Q: What surface does this nanobody cover on its target, an EndoU domain-containing protein from Bacillus cereus?

Target sequence: MRRNRLIGFELEIKVLQVCEVNPENGVYRAKVKVGDQVKGAPSTFFPNDWSRTEVLKAIEEAYGNARFQAGSSNAYIGVTSNGMKIRMFLTPNRKIILAFPIYKR

Starting nanobody: QVQLQESGGGLVQAGGSLRLSCAASGSTSSLDMYGWYRQAPGKQRELVAVIIGSGTIYADSVKGRFTISRDNAKNTVYLQMDSLRPEDTAVYYCNANNVESDDEDYWGQGTQVTVSS

The two are predicted to dock like this:
Amino acid sequence: MRRNRLIGFELEIKVLQVCEVNPENGVYRAKVKVGDQVKGAPSTFFPNDWSRTEVLKAIEEAYGNARFQAGSSNAYIGVTSNGMKIRMFLTPNRKIILAFPIYKR
Amino acid sequence: QVQLQESGGGLVQAGGSLRLSCAASGSTSSLDMYGWYRQAPGKQRELVAVIIGSGTIYADSVKGRFTISRDNAKNTVYLQMDSLRPEDTAVYYCNANNVESDDEDYWGQGTQVTVSS
């Protein structure tokens, strides 16, 4: 599992090509392969130079204040202490399905 | 634009099985999370199962009884429902979205599943 994106289940993700990087915070978007399938749109990742611990800490911080995004099927947004917005999808018992930073903020 | 069409609902006795289908049409290449939600009368809609690539996640109430799968060639998502119980009675909705987009979150019209005792 890629250390710069949390997925709450086993999923093989391979970065194929980095598309854009935010120079202020290092958050980037890349074309990916999920299992055997090339995803039709880029995915967003935590900065490549972050450790697994830094990724998990950021997610934990945002999870603590995450709020449901009205109108969505199951999206939640939380914010880290230094202002990074993180979008998450949760199970009914609030386990994380997927968590990643929001690009362009 | 994406349309989702559910089928396969109906009336079944407890312990029985049903297979729901959700055919996706339109511009689907950016969609990455497909799922099934259900809503019983007087209750909030709840997640049943989601699939992303080959990864699957289930609500605790359906684990071991329901299986989500996807046929990429047919652009169709399935929910195999086994060992059905009366509490599974609900309208089941297909959902597909681009997890990073507020504007690419699509719902089907729903299909009724009724489980009699």

A: It covers several strands and their neighboring loops, a mix of hydrophobic, polar and positively charged residues. All structures and outcomes here are computed predictions, untested by experiment. Numbering is sequential along each chain rather than following an antibody scheme.

Q: The first round is M33R/D105E. In the binder's CDR1, Met33 rests against target Phe89, while in CDR3, Asp105 hydrogen bonds to the side chain and backbone of target Ser73. What happens?

A: The modelled interface deteriorates sharply, so the starting design remains the current lead. Arg33 only grazes target Phe89, Glu105 loses the backbone bond, and binder Asn97 lets go of target Ser73. A charge may suit the aromatic patch poorly, though either substitution could be responsible.

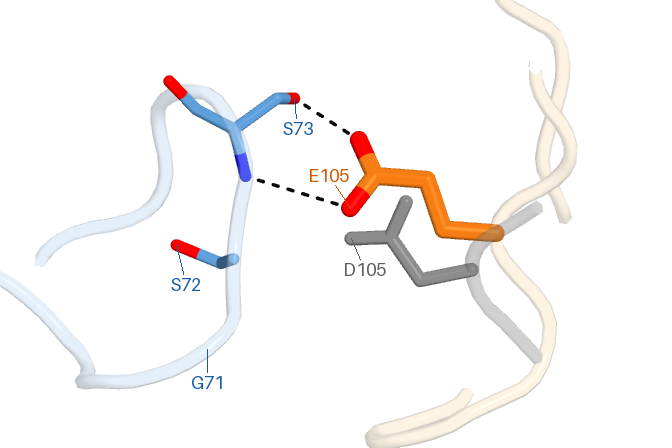
D105E is shown by target Gly71, Ser72 and Ser73, with the old side chain gray, the new one orange and target residues blue. Dashes in these pictures mark polar contacts in a single prediction; the description keeps to bonds found in a majority of the models.

Q: What about I52F/N98R? Binder Ile52, in CDR2, lies against target Phe9, and binder Asn98, in CDR3, brushes target Ala41.

A: This is a large predicted loss. The binder cannot be placed reliably, so there are no new contacts to explain it.

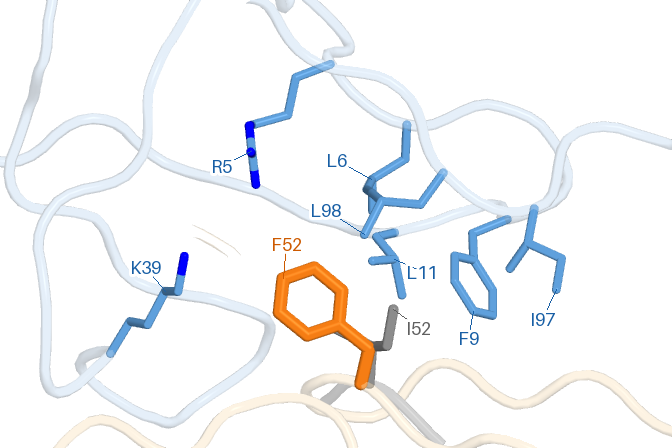
I52F is shown among target residues including Phe9, Leu11, Ile97 and Leu98.

Q: Next is E100T/D105Q. Binder Glu100, in CDR3, forms salt bridges with target Arg5 and Arg29 and hydrogen bonds to target Thr44. Binder Asp105 holds target Ser73.

A: Predicted binding is reduced. Thr100 keeps the nearby packing and bonds to the backbone of target Pro42, while Gln105 bonds to the backbone of target Gly71 and Ser73. Both salt bridges disappear, however, as does one from binder Asp102 to target Arg87. Losing these charge pairs is the likely cost.

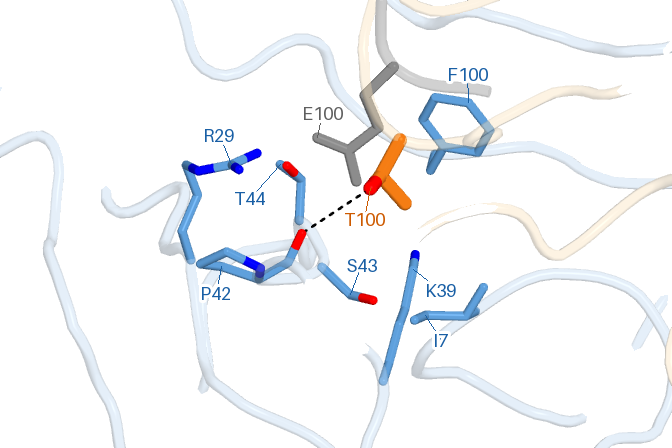
E100T is shown near target Arg29, Pro42, Ser43, Thr44 and Phe100.

Q: And S54I/E100W? Binder Ser54, in CDR2, skims target Leu11, and Glu100 has its arginine partners.

A: The pair is expected to hurt badly. No dependable binding arrangement emerges. Plausibly, bulky neutral tryptophan cannot stand in for an acid beside arginines, but its effect is not isolated.

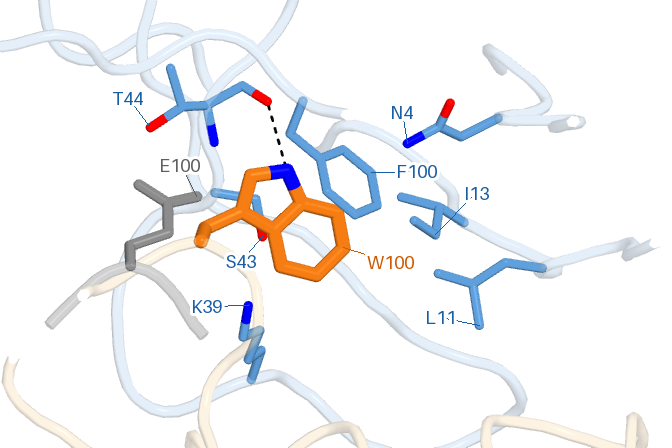
E100W is shown with target residues including Lys39, Ser43, Thr44 and Phe100.

Q: How does S29N/M33Y/I52Y/T56I fare? Binder Ser29, in CDR1, shares a backbone hydrogen bond with target Gly40. Met33 meets target Phe89, while Ile52 and, faintly, Thr56 meet target Phe9.

A: It is predicted to be harmful. Tyr33 bonds to target Asn74, and Tyr52 to target Arg5 and Lys39, while Ile56 stays peripheral. The bond to target Gly40 goes, as does one from binder Asp60 to target Asn93. The larger rings may win local contacts at the expense of the overall fit.

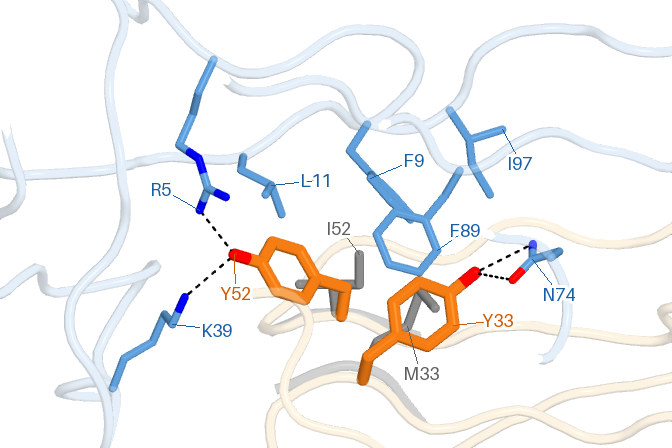
I52Y and M33Y are shown near target Arg5, Phe9, Lys39, Asn74 and Phe89.

Q: What of G53L/V99T? Binder Gly53, in CDR2, hardly reaches target Val34. Binder Val99, in CDR3, sits against target Phe89, Leu98 and Phe100, and its backbone bonds to target Arg87.

A: Predicted binding is essentially unchanged, and the starting design stays. Leu53 leans on target Val34 and Lys39, and Thr99, shaped much like valine, keeps the same packing partners. Lost bonds to target Arg87 and Gly40 may offset the added contact.

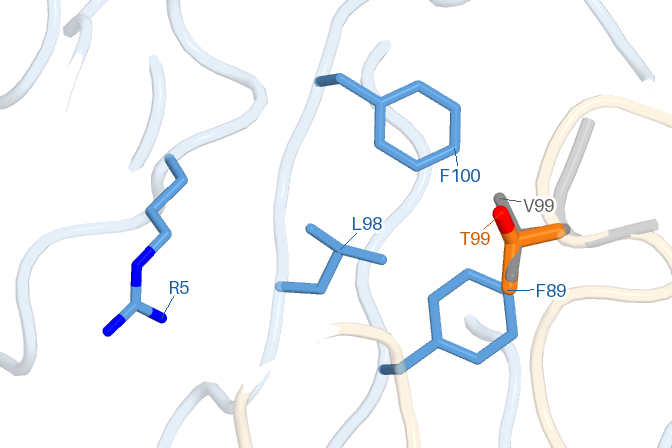
V99T is shown beside target Arg5, Phe89, Leu98 and Phe100.

Q: Then comes S30Y/M33F/E100H/D102Q. Binder Ser30 brushes target Gly40 and Ala41, Met33 meets target Phe89, and Glu100 pairs with target Arg5 and Arg29. Binder Asp102 engages target Gln69 and Arg87.

A: The modelled interface deteriorates greatly, leaving the binder's position uncertain. Removing both acids that face arginines is a reasonable suspect, although the new CDR1 rings could contribute.

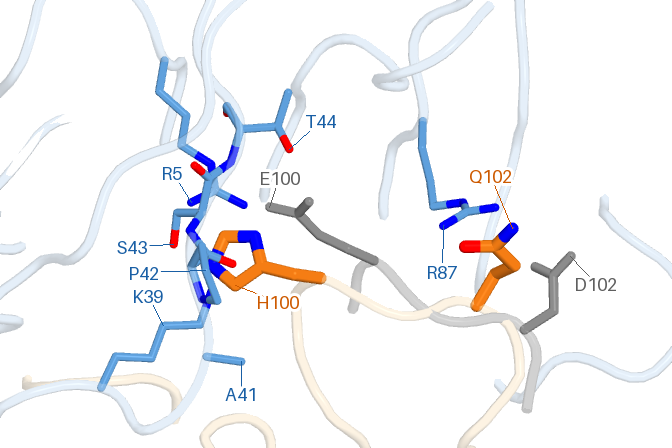
E100H and D102Q are laid onto the earlier design's pose, near target Arg5, Ser43, Thr44 and Arg87.

Q: What does I57V/D102V do? Binder Ile57, in CDR2, contacts target Phe9 and Ile97. Asp102, in CDR3, has a hydrogen bond to target Gln69 and a salt bridge with target Arg87.

A: It is a predicted gain and becomes the current lead. Val57 keeps both hydrophobic partners, and Val102 rests against target Gln69. The salt bridge goes, along with binder Val99's backbone bond to target Arg87. The contacts do not readily explain the gain, but they suggest that this acid is dispensable.

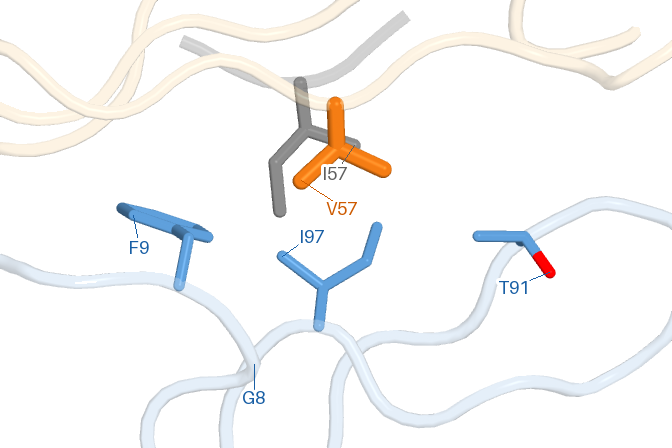
I57V is shown by target Gly8, Phe9, Thr91 and Ile97.

Q: On that lead, what about S54G/N98D? Binder Ser54 lightly touches target Glu10 and Leu11, and Asn98 grazes target Lys39 and Ala41.

A: This is expected to hurt, even though Asp98 gains a salt bridge with target Lys39. The contacts leave the reason open. Glycine might loosen CDR2, or a second acid might add little where binder Asp32 already pairs with that lysine.

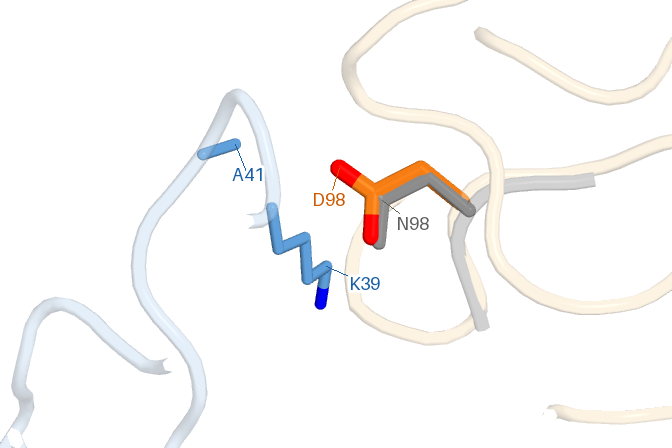
N98D is shown next to target Lys39 and Ala41.

Q: The next round is I52V/G53Y/N97K/V99T. Binder Ile52 contacts target Phe9, and Gly53 skims target Leu11 and Val34. In CDR3, Asn97 bonds to target Ser73, and Val99 covers target Phe89, Leu98 and Phe100.

A: The modelled interface improves, and all four substitutions enter the current lead. Val52 retains target Phe9. Tyr53 spreads over target Leu11, Val34 and Lys39, hydrogen bonding to the lysine. Lys97 bonds to target Ser73 and Asn74 and lies along target Phe89. Thr99 keeps its packing, and its backbone regains target Arg87. The longer reach of Tyr53 and Lys97 probably helps, but neither can be credited alone.

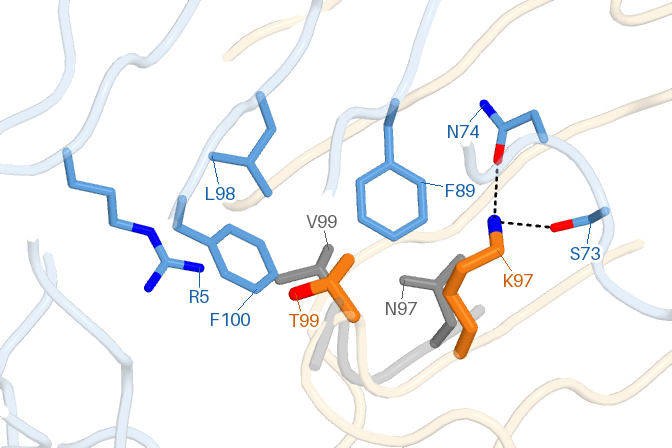
V99T and N97K are shown near target Ser73, Asn74, Phe89, Leu98 and Phe100.

Q: And G55R/E104G? Binder Gly55, in CDR2, just reaches target Phe9, while Glu104, in CDR3, has no lasting partner.

A: The pair is predicted to be harmless, but is not kept. Arg55 settles against target Phe9 as binder Val57 loses it, which suggests an exchange of contacts with little net benefit.

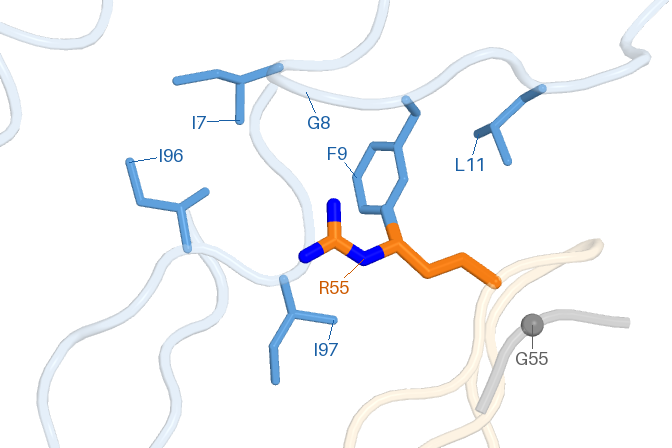
G55R is shown among target residues including Gly8, Phe9 and Ile97.

Q: What about G55N/D105T? Binder Gly55 is at the edge of target Phe9, and Asp105 still bonds to target Ser73.

A: Predicted binding is about the same, so the current lead stands. Asn55 bonds to the backbone of target Ile97, while Thr105 makes no stable contact. Either the new bond compensates or Asp105 matters less than its contacts imply.

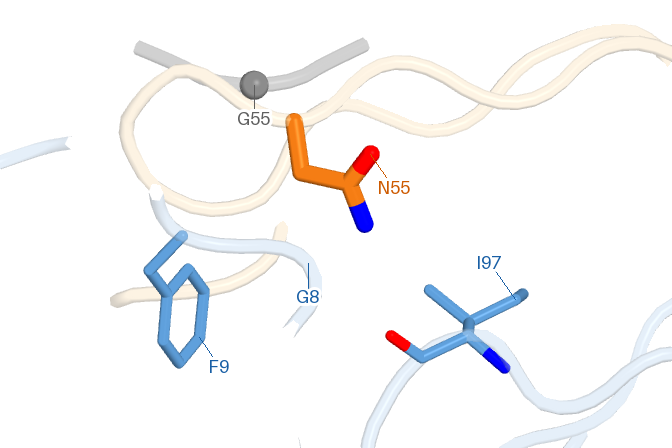
G55N is shown beside target Gly8, Phe9 and Ile97.

Q: How does Y53G/K97Q compare? Binder Tyr53 covers target Leu11, Val34 and Lys39, and Lys97 engages target Ser73, Asn74 and Phe89.

A: It is a predicted loss. Gly53 offers only glancing contact, and Gln97 keeps target Asn74 and Phe89 but loses Ser73. The missing ring, the missing bond or both may account for it.

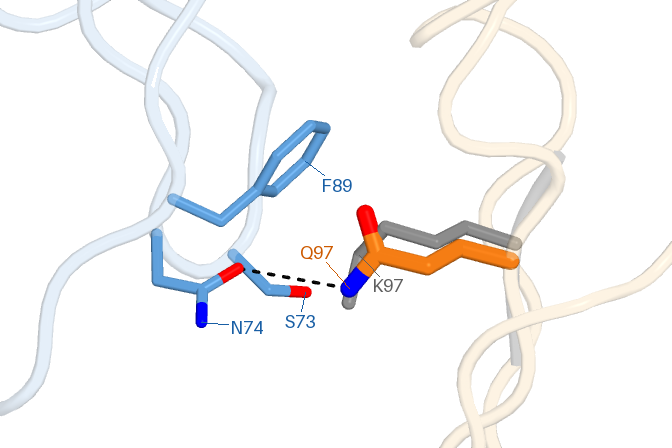
K97Q is shown with target Ser73, Asn74 and Phe89.

Q: And V50I/G55S, both in CDR2? Binder Val50 now only brushes target Ile97, as Gly55 does target Phe9.

A: The modelled interface is about as good as before, and neither is carried forward. Ile50 remains marginal and Ser55 finds no steady partner, so these side chains probably contribute little.

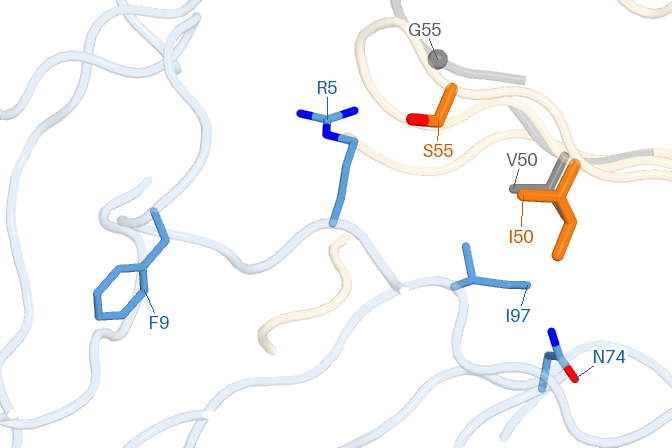
G55S and V50I are shown near target Arg5, Phe9, Asn74 and Ile97.

Q: What happens with G55W/N95S? Binder Gly55 grazes target Phe9, and Asn95, in CDR3, hydrogen bonds to target Ser73.

A: Predicted binding is reduced. Trp55 lies against target Gly8 and Phe9, while binder Tyr53 loses target Leu11, Val57 loses target Phe9, and Ser95 makes no bond. The same contacts vanish harmlessly with G55N/D105T, so they are not a full explanation. Tryptophan's bulk or the shorter serine may carry a further cost.

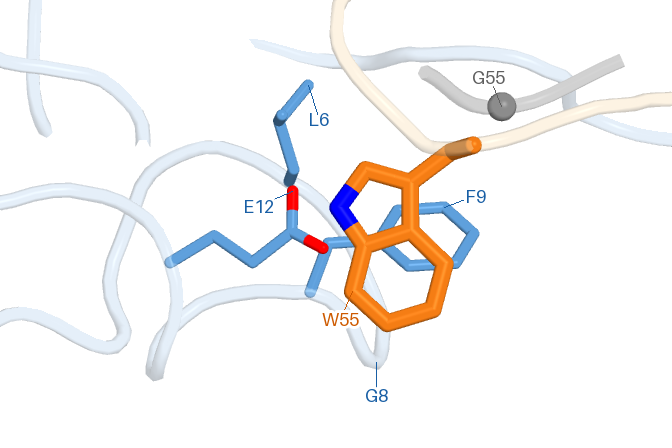
G55W is shown by target Leu6, Gly8, Phe9 and Glu12.

Q: What about D32S/V50A/A59Y/D105Y? Binder Asp32, in CDR1, forms a salt bridge with target Lys39. Binder Val50 and Ala59 skim target Ile97 and Pro92 respectively, and Asp105 bonds to target Ser73.

A: This is predicted to be very harmful. Tyr59 meets target Pro92 and Tyr105 meets target Ser72, but Ala50 loses touch, the salt bridge goes, and binder positions 95 and 105 stop bonding to target Ser73. Since an earlier round tolerates losing those bonds, suspicion leans toward D32S or the added bulk.

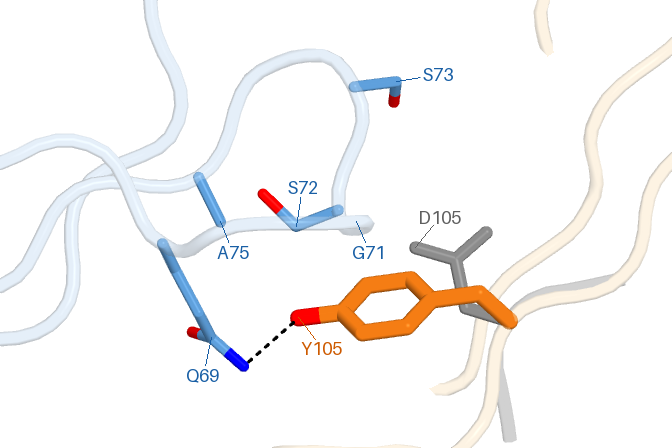
D105Y is shown near target Gln69, Gly71, Ser72, Ser73 and Ala75.

Q: And Y53I/T99S? Binder Tyr53 spans target Leu11, Val34 and Lys39. Thr99 sits on target Phe89, Leu98 and Phe100, with a backbone bond to target Arg87.

A: The modelled interface deteriorates. Ile53 loses target Leu11 and the hydrogen bond to Lys39, while Ser99 loses target Leu98 and Arg87. The smaller side chains probably fill their sites less well.

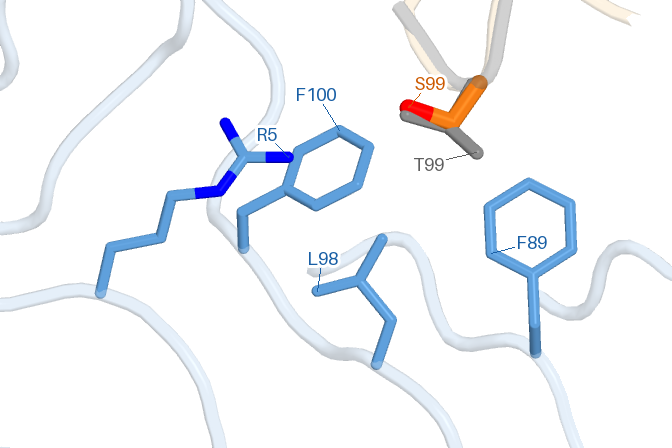
T99S is shown beside target Arg5, Phe89, Leu98 and Phe100.

Q: Which design comes out best overall?

A: The one carrying I52V/G53Y/I57V/N97K/V99T/D102V, a large predicted gain over the start.

Its sequence: QVQLQESGGGLVQAGGSLRLSCAASGSTSSLDMYGWYRQAPGKQRELVAVIVYSGTVYADSVKGRFTISRDNAKNTVYLQMDSLRPEDTAVYYCNAKNTESVDEDYWGQGTQVTVSS

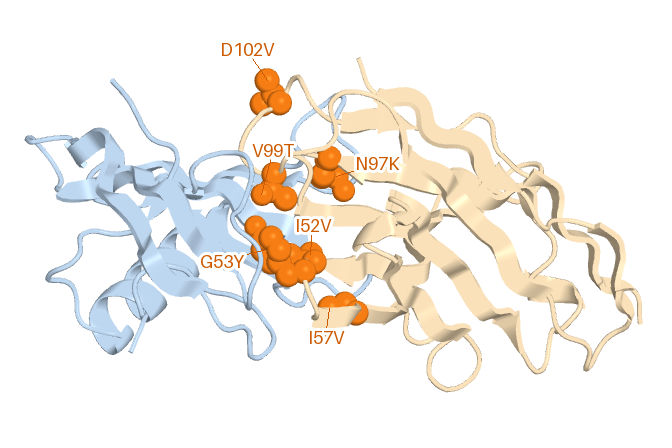
The whole final complex is shown with the target pale blue, the binder pale orange and side chains that differ from the start as orange spheres.

Q: So what does this target want from a binder?

A: The predictions favor acids in particular places: binder Glu100 facing target Arg5 and Arg29, and probably Asp32 facing target Lys39. Binder position 102 does well with valine.

They also favor side chains that combine packing with hydrogen bonding: binder Tyr53 across target Leu11, Val34 and Lys39, and binder Lys97 by target Ser73, Asn74 and Phe89. A branched threonine or valine at binder position 99 suits the target's Phe89, Leu98 and Phe100 patch, with binder Met33 alongside, and valines at 52 and 57 suffice for target Phe9. Binder positions 50, 55, 104 and 105 allow some variation.

Because substitutions come in groups, these assignments are inferences. On that footing, the predictions argue against replacing the binder's Glu100, Asp32 or Met33, shrinking its Tyr53 or Thr99, or putting aromatic rings at position 52.